Design review of a minibinder against Mini-ribonuclease 3

An arginine stands among leucines on one helix of the target, Mini-ribonuclease 3 from Negativicutes, placing a positive charge in a largely nonpolar site. All structures and binding effects described here come from computation, not measurement.

Target sequence: MEKDLIKTLSPLVLAHVGDAYFSLYVRTRLLQVTHNITHLHDLSAKIVSAPAQAKTYHAIENFLTDDERDTFRRGRNAKSHAPRNATITEYHASTGFEALLGDLFLRKDFTRLDEICELAFKEALTWKI

Starting binder, 63 residues: MDEFKEYVKNEIEKLEEEYRELKELIEEIFAGKPDEEEEKEEMLKDAEALYEKFLAFMKKALQ

Predicted starting complex, target first:
Amino acid sequence: MEKDLIKTLSPLVLAHVGDAYFSLYVRTRLLQVTHNITHLHDLSAKIVSAPAQAKTYHAIENFLTDDERDTFRRGRNAKSHAPRNATITEYHASTGFEALLGDLFLRKDFTRLDEICELAFKEALTWKI
Amino acid sequence: MDEFKEYVKNEIEKLEEEYRELKELIEEIFAGKPDEEEEKEEMLKDAEALYEKFLAFMKKALQ
């Protein structure tokens, strides 16, 4: 996609793409971590949740570039309805994280996308240990 | 072990659903943008490659 075209997309559209990708990444990656069905169900739901994504982003943001943090802020600042199971601050941060992932996907920077997804995944697992 | 393989089979079905949704989203992003047809096709091809990567990981868990 033309880089200028990506900049014209709503951050919420970026977040939708990122949400889909991160969900696939986490569910696939967990199969390499455990074969315990209860853990698979619990971890997949928790790691992709808005509260977990918000906490994860803040834990890894120092490993990101200024441009990547700017993309997060575009998504965080996008206006949307409050979710049922998260504070509005957590939801905005999760939208920012997902918008970052969606932006990387649409820019075809799949290497960086996977690096960030792996950082987020490993950070979230630390909290379960 | 049979319980785990059944879980993986269900996850493959979810993967297929998410892939269809991603393709639909890509189609919507490019709706009404005929000058961007080549870019749309490249993005659909990238989505397919990612789907195949995830599917391969899940199929290894069935072996």
């Amino acid at each position: 996609m033309e880089k200028d075209l990506i900049k014209t997309l709503s951050p919420l559209v970026l977040a939708h793409v990122g949400d889909a990708y991160f969900s696939l990444y986490v569910r696939t990656r967990l199969l390499q971590v455990t074969h315990n069905i209860t853990h698979l169900h619990d971890l997949s739901a928790k790691i992709v949740s808005a509260p977990a994504q918000a906490k994860t982003y803040h834990a890894i943001e120092n490993f990101l570039t200024d441009d990547e943090r700017d993309t997060f802020r575009r998504g965080r600042n996008a206006k949307s309805h409050a979710p049922r199971n998260a504070t509005i601050t957590e939801y905005h941060a999760s939208t920012g994280f997902e918008a970052l992932l969606g932006d990387l996907f649409l820019r075809k920077d799949f290497t960086r996308l996977d690096e960030i997804c792996e950082l987020a995944f490993k950070e979230a697992l630390t909290w379960k240990i | 072990m049979d319980e785990f393989k059944e879980y993986v089979k269900n996850e493959i079905e979810k993967l297929e659903e998410e892939y269809r949704e991603l393709k639909e989203l890509i189609e919507e992003i490019f709706a009404g943008k005929p000058d961007e047809e080549e870019e749309k096709e490249e993005m659909l091809k990238d989505a397919e490659a990612l789907y195949e990567k995830f599917l391969a990981f899940m199929k290894k868990a069935l072996q």

The binder lays two helices across the site. Glu11 and Glu18 on the first pair with that arginine, Arg27, while Glu39, Glu42 and Asp46 on the second gather around target Lys108. Each mutant is made from the best design so far, the incumbent, and compared with it.

The E39I mutant is predicted to bind about as well as the starting design, which stays. Binder Glu39 hydrogen-bonds to the backbone of target Met1 and forms a salt bridge with Lys108. Isoleucine can do neither and rests against target Glu2, so those polar links appear dispensable here.

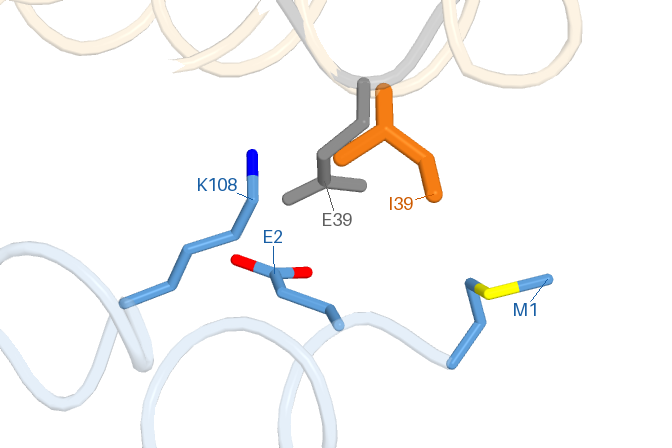
E39I beside target Met1, Glu2 and Lys108, with the old side chain in gray, the new one in orange and target residues in blue. Throughout, dashed lines are the polar contacts of just the one model drawn; the description keeps to bonds found in a majority of the models.

Carrying E18T, the binder forms a stronger modelled interaction and becomes the incumbent. Midway along the first helix, threonine gives up the salt bridge to target Arg27, keeps contact with Leu24 and adds Ala20. A short side chain with a methyl group probably suits this nonpolar patch better than a carboxylate.

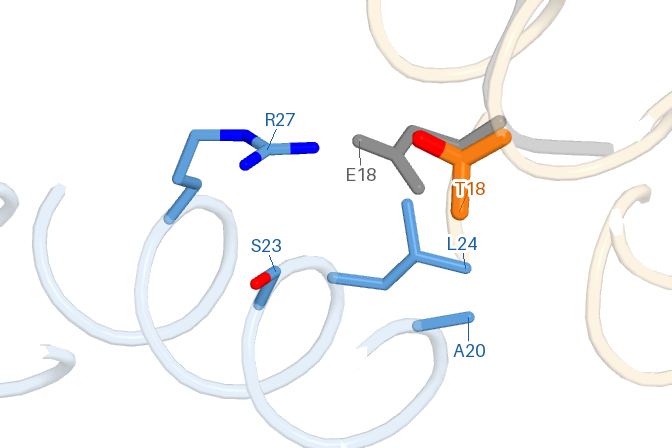
E18T with target Ala20, Ser23, Leu24 and Arg27.

With F4Q, the binder is computed to bind far more weakly than the incumbent. Near the start of the first helix, Phe4 nestles against target Leu31, His35 and Leu40, whereas glutamine reaches only Ile37. Contacts gained elsewhere apparently cannot replace a large hydrophobic ring, and Phe4 stays.

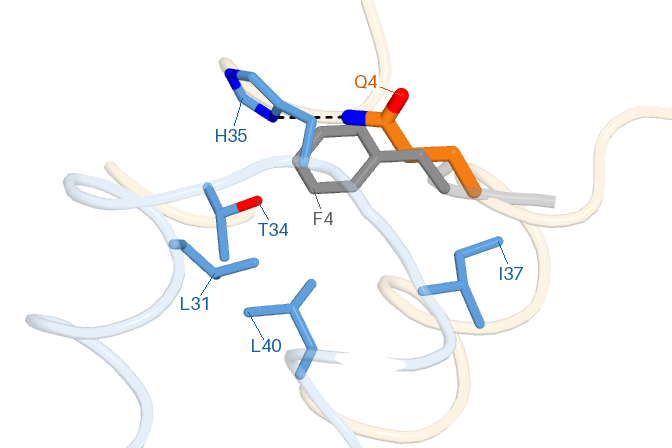
F4Q with target Leu31, His35, Ile37 and Leu40.

For predicted binding, E11D is inconsequential, and it is not kept. Aspartate is one methylene shorter than glutamate but still lies against target Arg27 and forms the salt bridge, which suggests that either acid can serve.

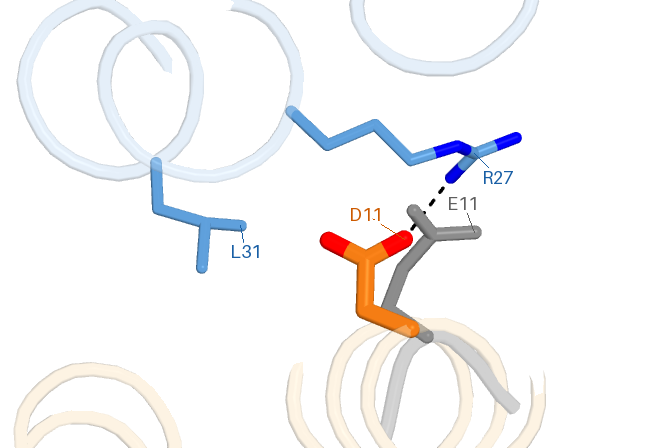
E11D with target Arg27 and Leu31.

The sequence containing T18D and I29Y is expected to bind more loosely and is set aside. Binder Asp18 restores the bridge to target Arg27 at the cost of touching Ala20 and Leu24. Late in the first helix, Ile29 meets target Leu9, Val13 and Leu106, of which tyrosine retains only Leu9. Both edits shed nonpolar contact, so either could be responsible.

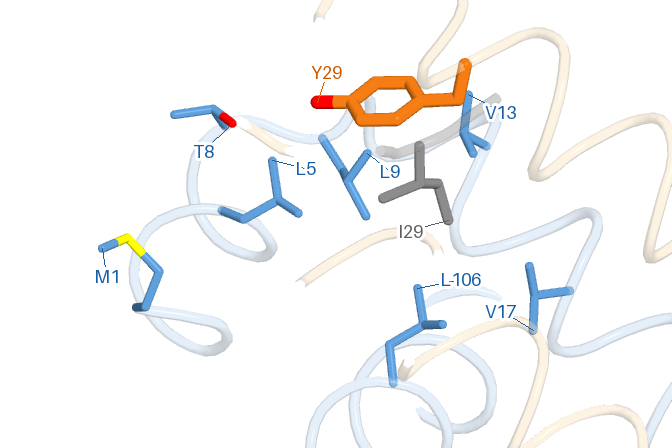
I29Y with target Leu9, Val13, Leu106 and their neighbours.

Together, F4A and F57M strongly disfavor modelled binding, and neither is kept. Binder Ala4 touches only target Ile37, leaving Leu31, His35 and Leu40. On the second helix, Met57 holds target Thr28 but loses the phenylalanine's contacts with Leu31 and Gln32. The F4Q result makes position 4 a likely contributor, though this pair does not separate the effects.

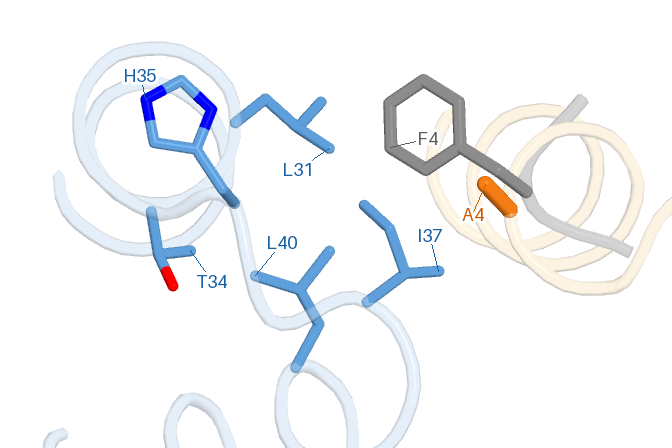
F4A with target Leu31, His35, Ile37 and Leu40.

The mutant with E39D and A61H is predicted to bind better and takes over as incumbent. Binder Asp39 keeps the bridge to target Lys108 and hydrogen-bonds to the backbone of Met1, a residue the preceding incumbent's glutamate only leans on. At the far end of the second helix, His61 reaches target Leu31, where alanine had no lasting contact. Meanwhile, binder Asp46 and Lys53 lose their bridges to target Lys108 and Asp114. The gain may come from either edit or both.

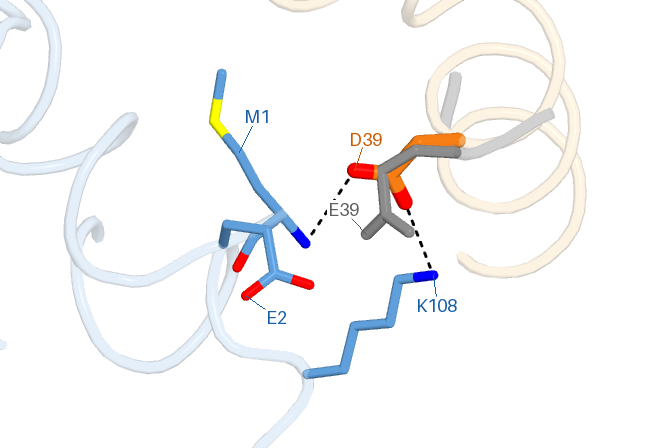
E39D with target Met1, Glu2 and Lys108.

Carrying E36R, the binder forms a weaker computed interaction, so Glu36 stays. From the loop between the helices, arginine still touches target Leu5 and adds a salt bridge to Glu2, but binder Asp39 loses its links to target Met1 and Lys108. The charge reversal may unsettle this corner more than the new bridge repays.

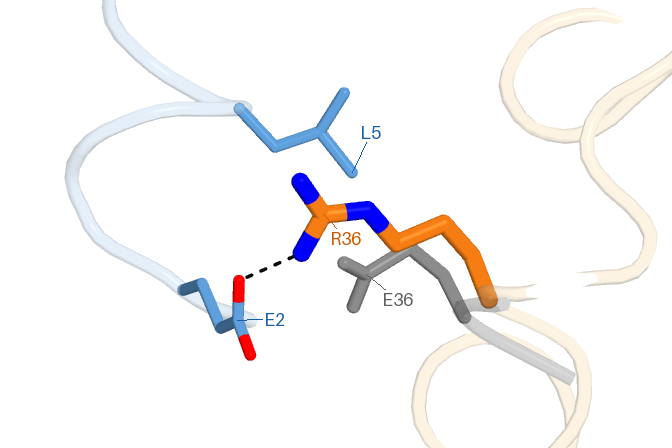
E36R with target Glu2 and Leu5.

With I29M, the binder is expected to bind more weakly, and the incumbent stands. Methionine retains target Val13 and Leu106 but lets go of Met1 and Leu9, and binder Asp39 again loses its polar links. Compact, branched isoleucine seems to fit this patch better than a flexible chain.

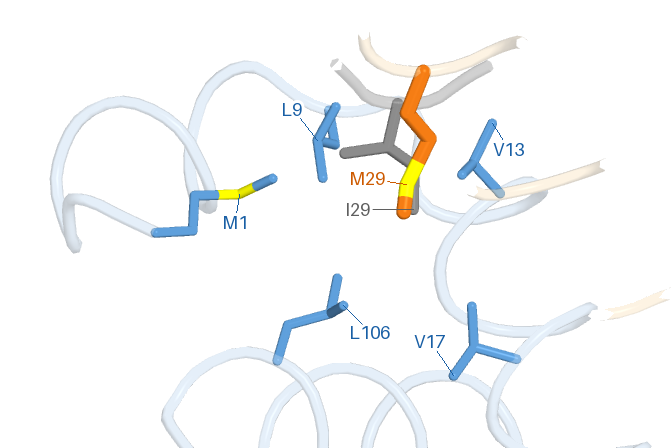
I29M with target Met1, Leu9, Val13 and Leu106.

For modelled binding, the combination of E36D and D39S is harmful, and it is dropped. Binder Asp36 no longer reaches target Leu5, while Ser39 gives up Met1 and Lys108 and merely grazes Glu2. Shortening both side chains may loosen this corner. Since E39I lost similar polar links without penalty, their loss alone is an uncertain explanation.

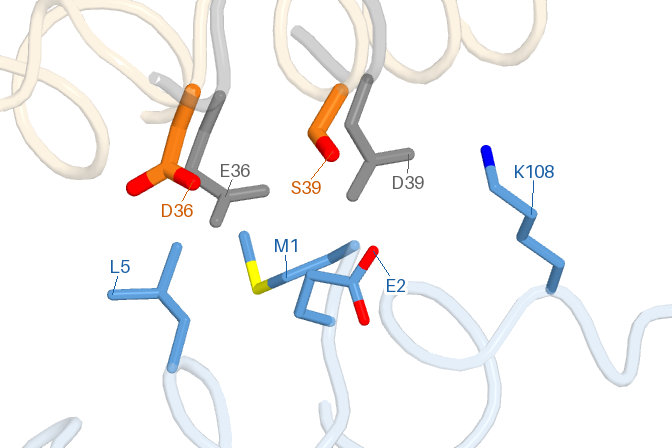
E36D and D39S with target Met1, Glu2, Leu5 and Lys108.

The E3Y mutant is predicted to bind about equally and is not carried forward. Binder Glu3 rests on target Ile37, which tyrosine only brushes. The ring apparently finds little to hold at this edge of the interface.

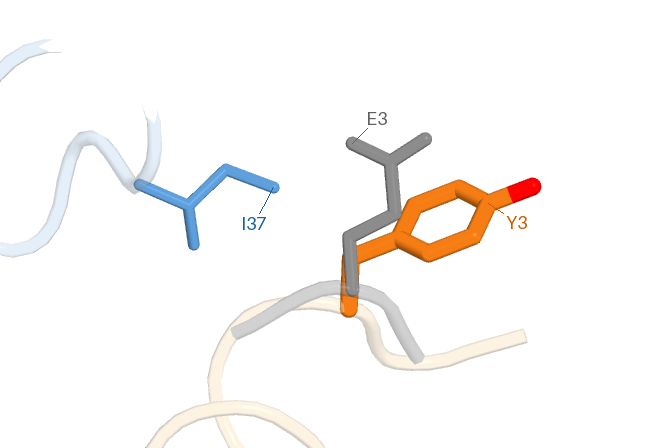
E3Y with target Ile37.

Carrying F30Y, the binder forms a stronger computed interaction and becomes the incumbent. At the end of the first helix, both the old and new rings lie against target Met1. The added hydroxyl makes the ring more polar but shows no hydrogen bond to the target, and the contacts do not explain the gain.

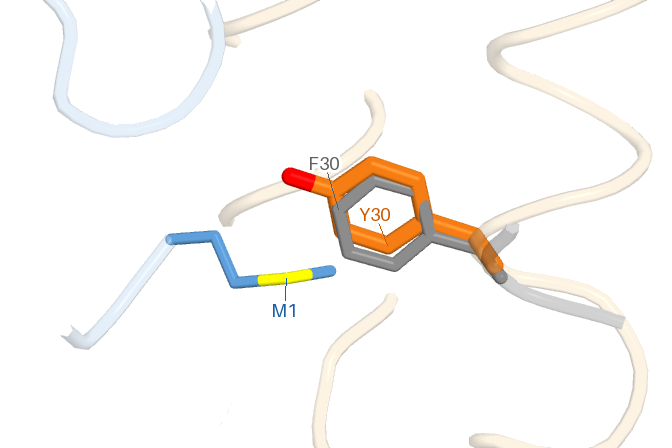
F30Y with target Met1.

With F4V and E36T, the binder is modelled as binding far more weakly, and both edits are dropped. Of the target residues around binder Phe4, here Leu31, His35, Ile37 and Leu40, valine keeps only His35. Binder Thr36 loses target Leu5, and binder Asp39 loses its polar links. The missing ring is a plausible cause, but the loop edit may share the blame.

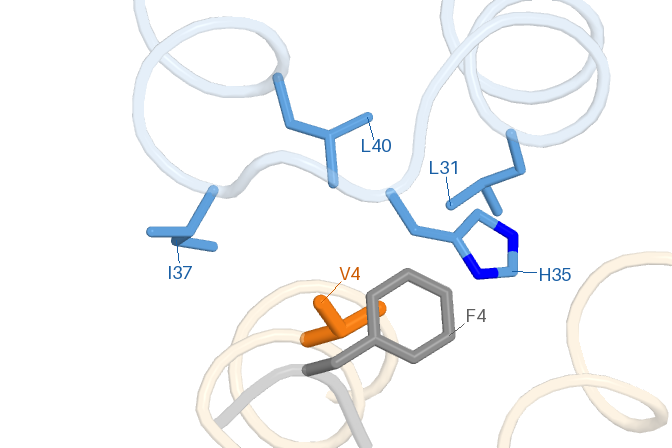
F4V with target Leu31, His35, Ile37 and Leu40.

For predicted binding, E21R makes little difference, and it is not kept. Glu21, on the binder's first helix, has no lasting target contact, whereas arginine hydrogen-bonds to target His16 and pairs with Asp19. The cost of ordering a long side chain and stripping away its water may cancel those gains.

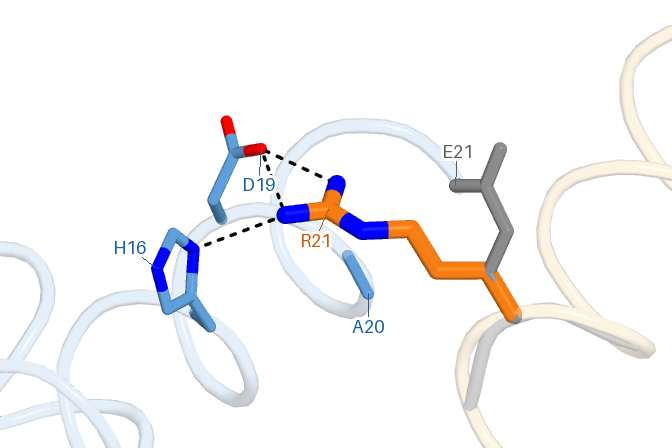
E21R with target His16, Asp19 and Ala20.

The sequence containing L50H is expected to bind about as tightly, so Leu50 stays. In the middle of the second helix, histidine keeps target Phe110 and trades Phe105 for Tyr21. Swapping one aromatic neighbour for another looks like an even exchange.

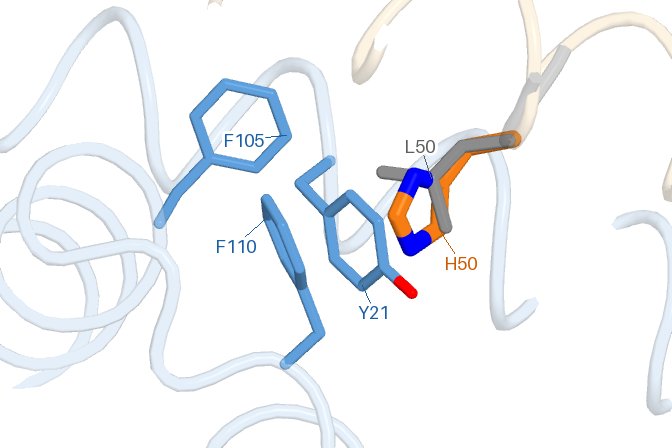
L50H with target Tyr21, Phe105 and Phe110.

Together, F4A and A47S strongly disfavor computed binding, and the incumbent stands. Binder Ala4 loses target Leu31 and Leu40 and only skims His35 and Ile37. On the second helix, position 47 grazes target Phe105 as either alanine or serine, though binder Leu50 loses that ring. The contacts point toward position 4 without isolating it.

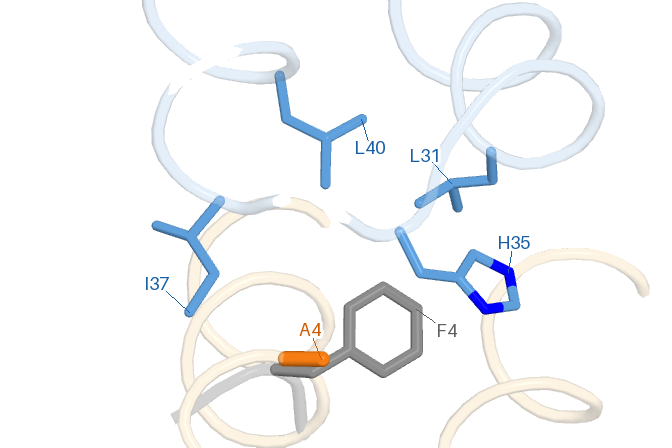
F4A with target Leu31, His35, Ile37 and Leu40.

The best design overall carries E18T, F30Y, E39D and A61H. It is predicted to bind far better than the starting design, and its interface is modelled with confidence.

Final binder: MDEFKEYVKNEIEKLEETYRELKELIEEIYAGKPDEEEDKEEMLKDAEALYEKFLAFMKKHLQ

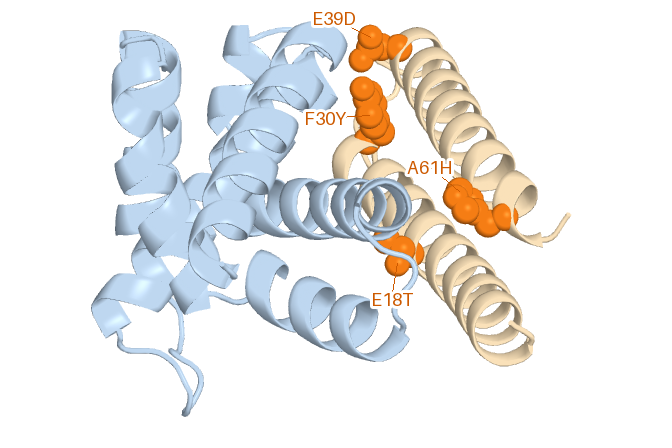
The whole final complex, with the target in pale blue, the binder in pale orange and the side chains that differ from the start as orange spheres.

The predictions favor, above all, a large hydrophobic ring at binder position 4, against target Leu31, His35, Ile37 and Leu40, since every mutant lacking Phe4 fares far worse. They also favor small, uncharged threonine at 18 over target Ala20 and Leu24, branched isoleucine at 29 against Leu9, Val13 and Leu106, and tyrosine at 30 beside Met1. Binder Asp39 and His61 are favored as a pair, with Glu36 retained in the loop. Binder Phe54 covers target Tyr21, Leu24, Tyr25 and Thr28 and looks central, although no edit tests it.

Binder positions 3, 11, 21 and 50 each tolerate the one substitution tried. The predictions argue against shrinking position 4, replacing Ile29 with methionine or reversing the charge at 36. They also give little reason to chase salt bridges, as new ones to target Glu2 and Asp19 bring no predicted gain, while trading one at Arg27 for nonpolar contact does.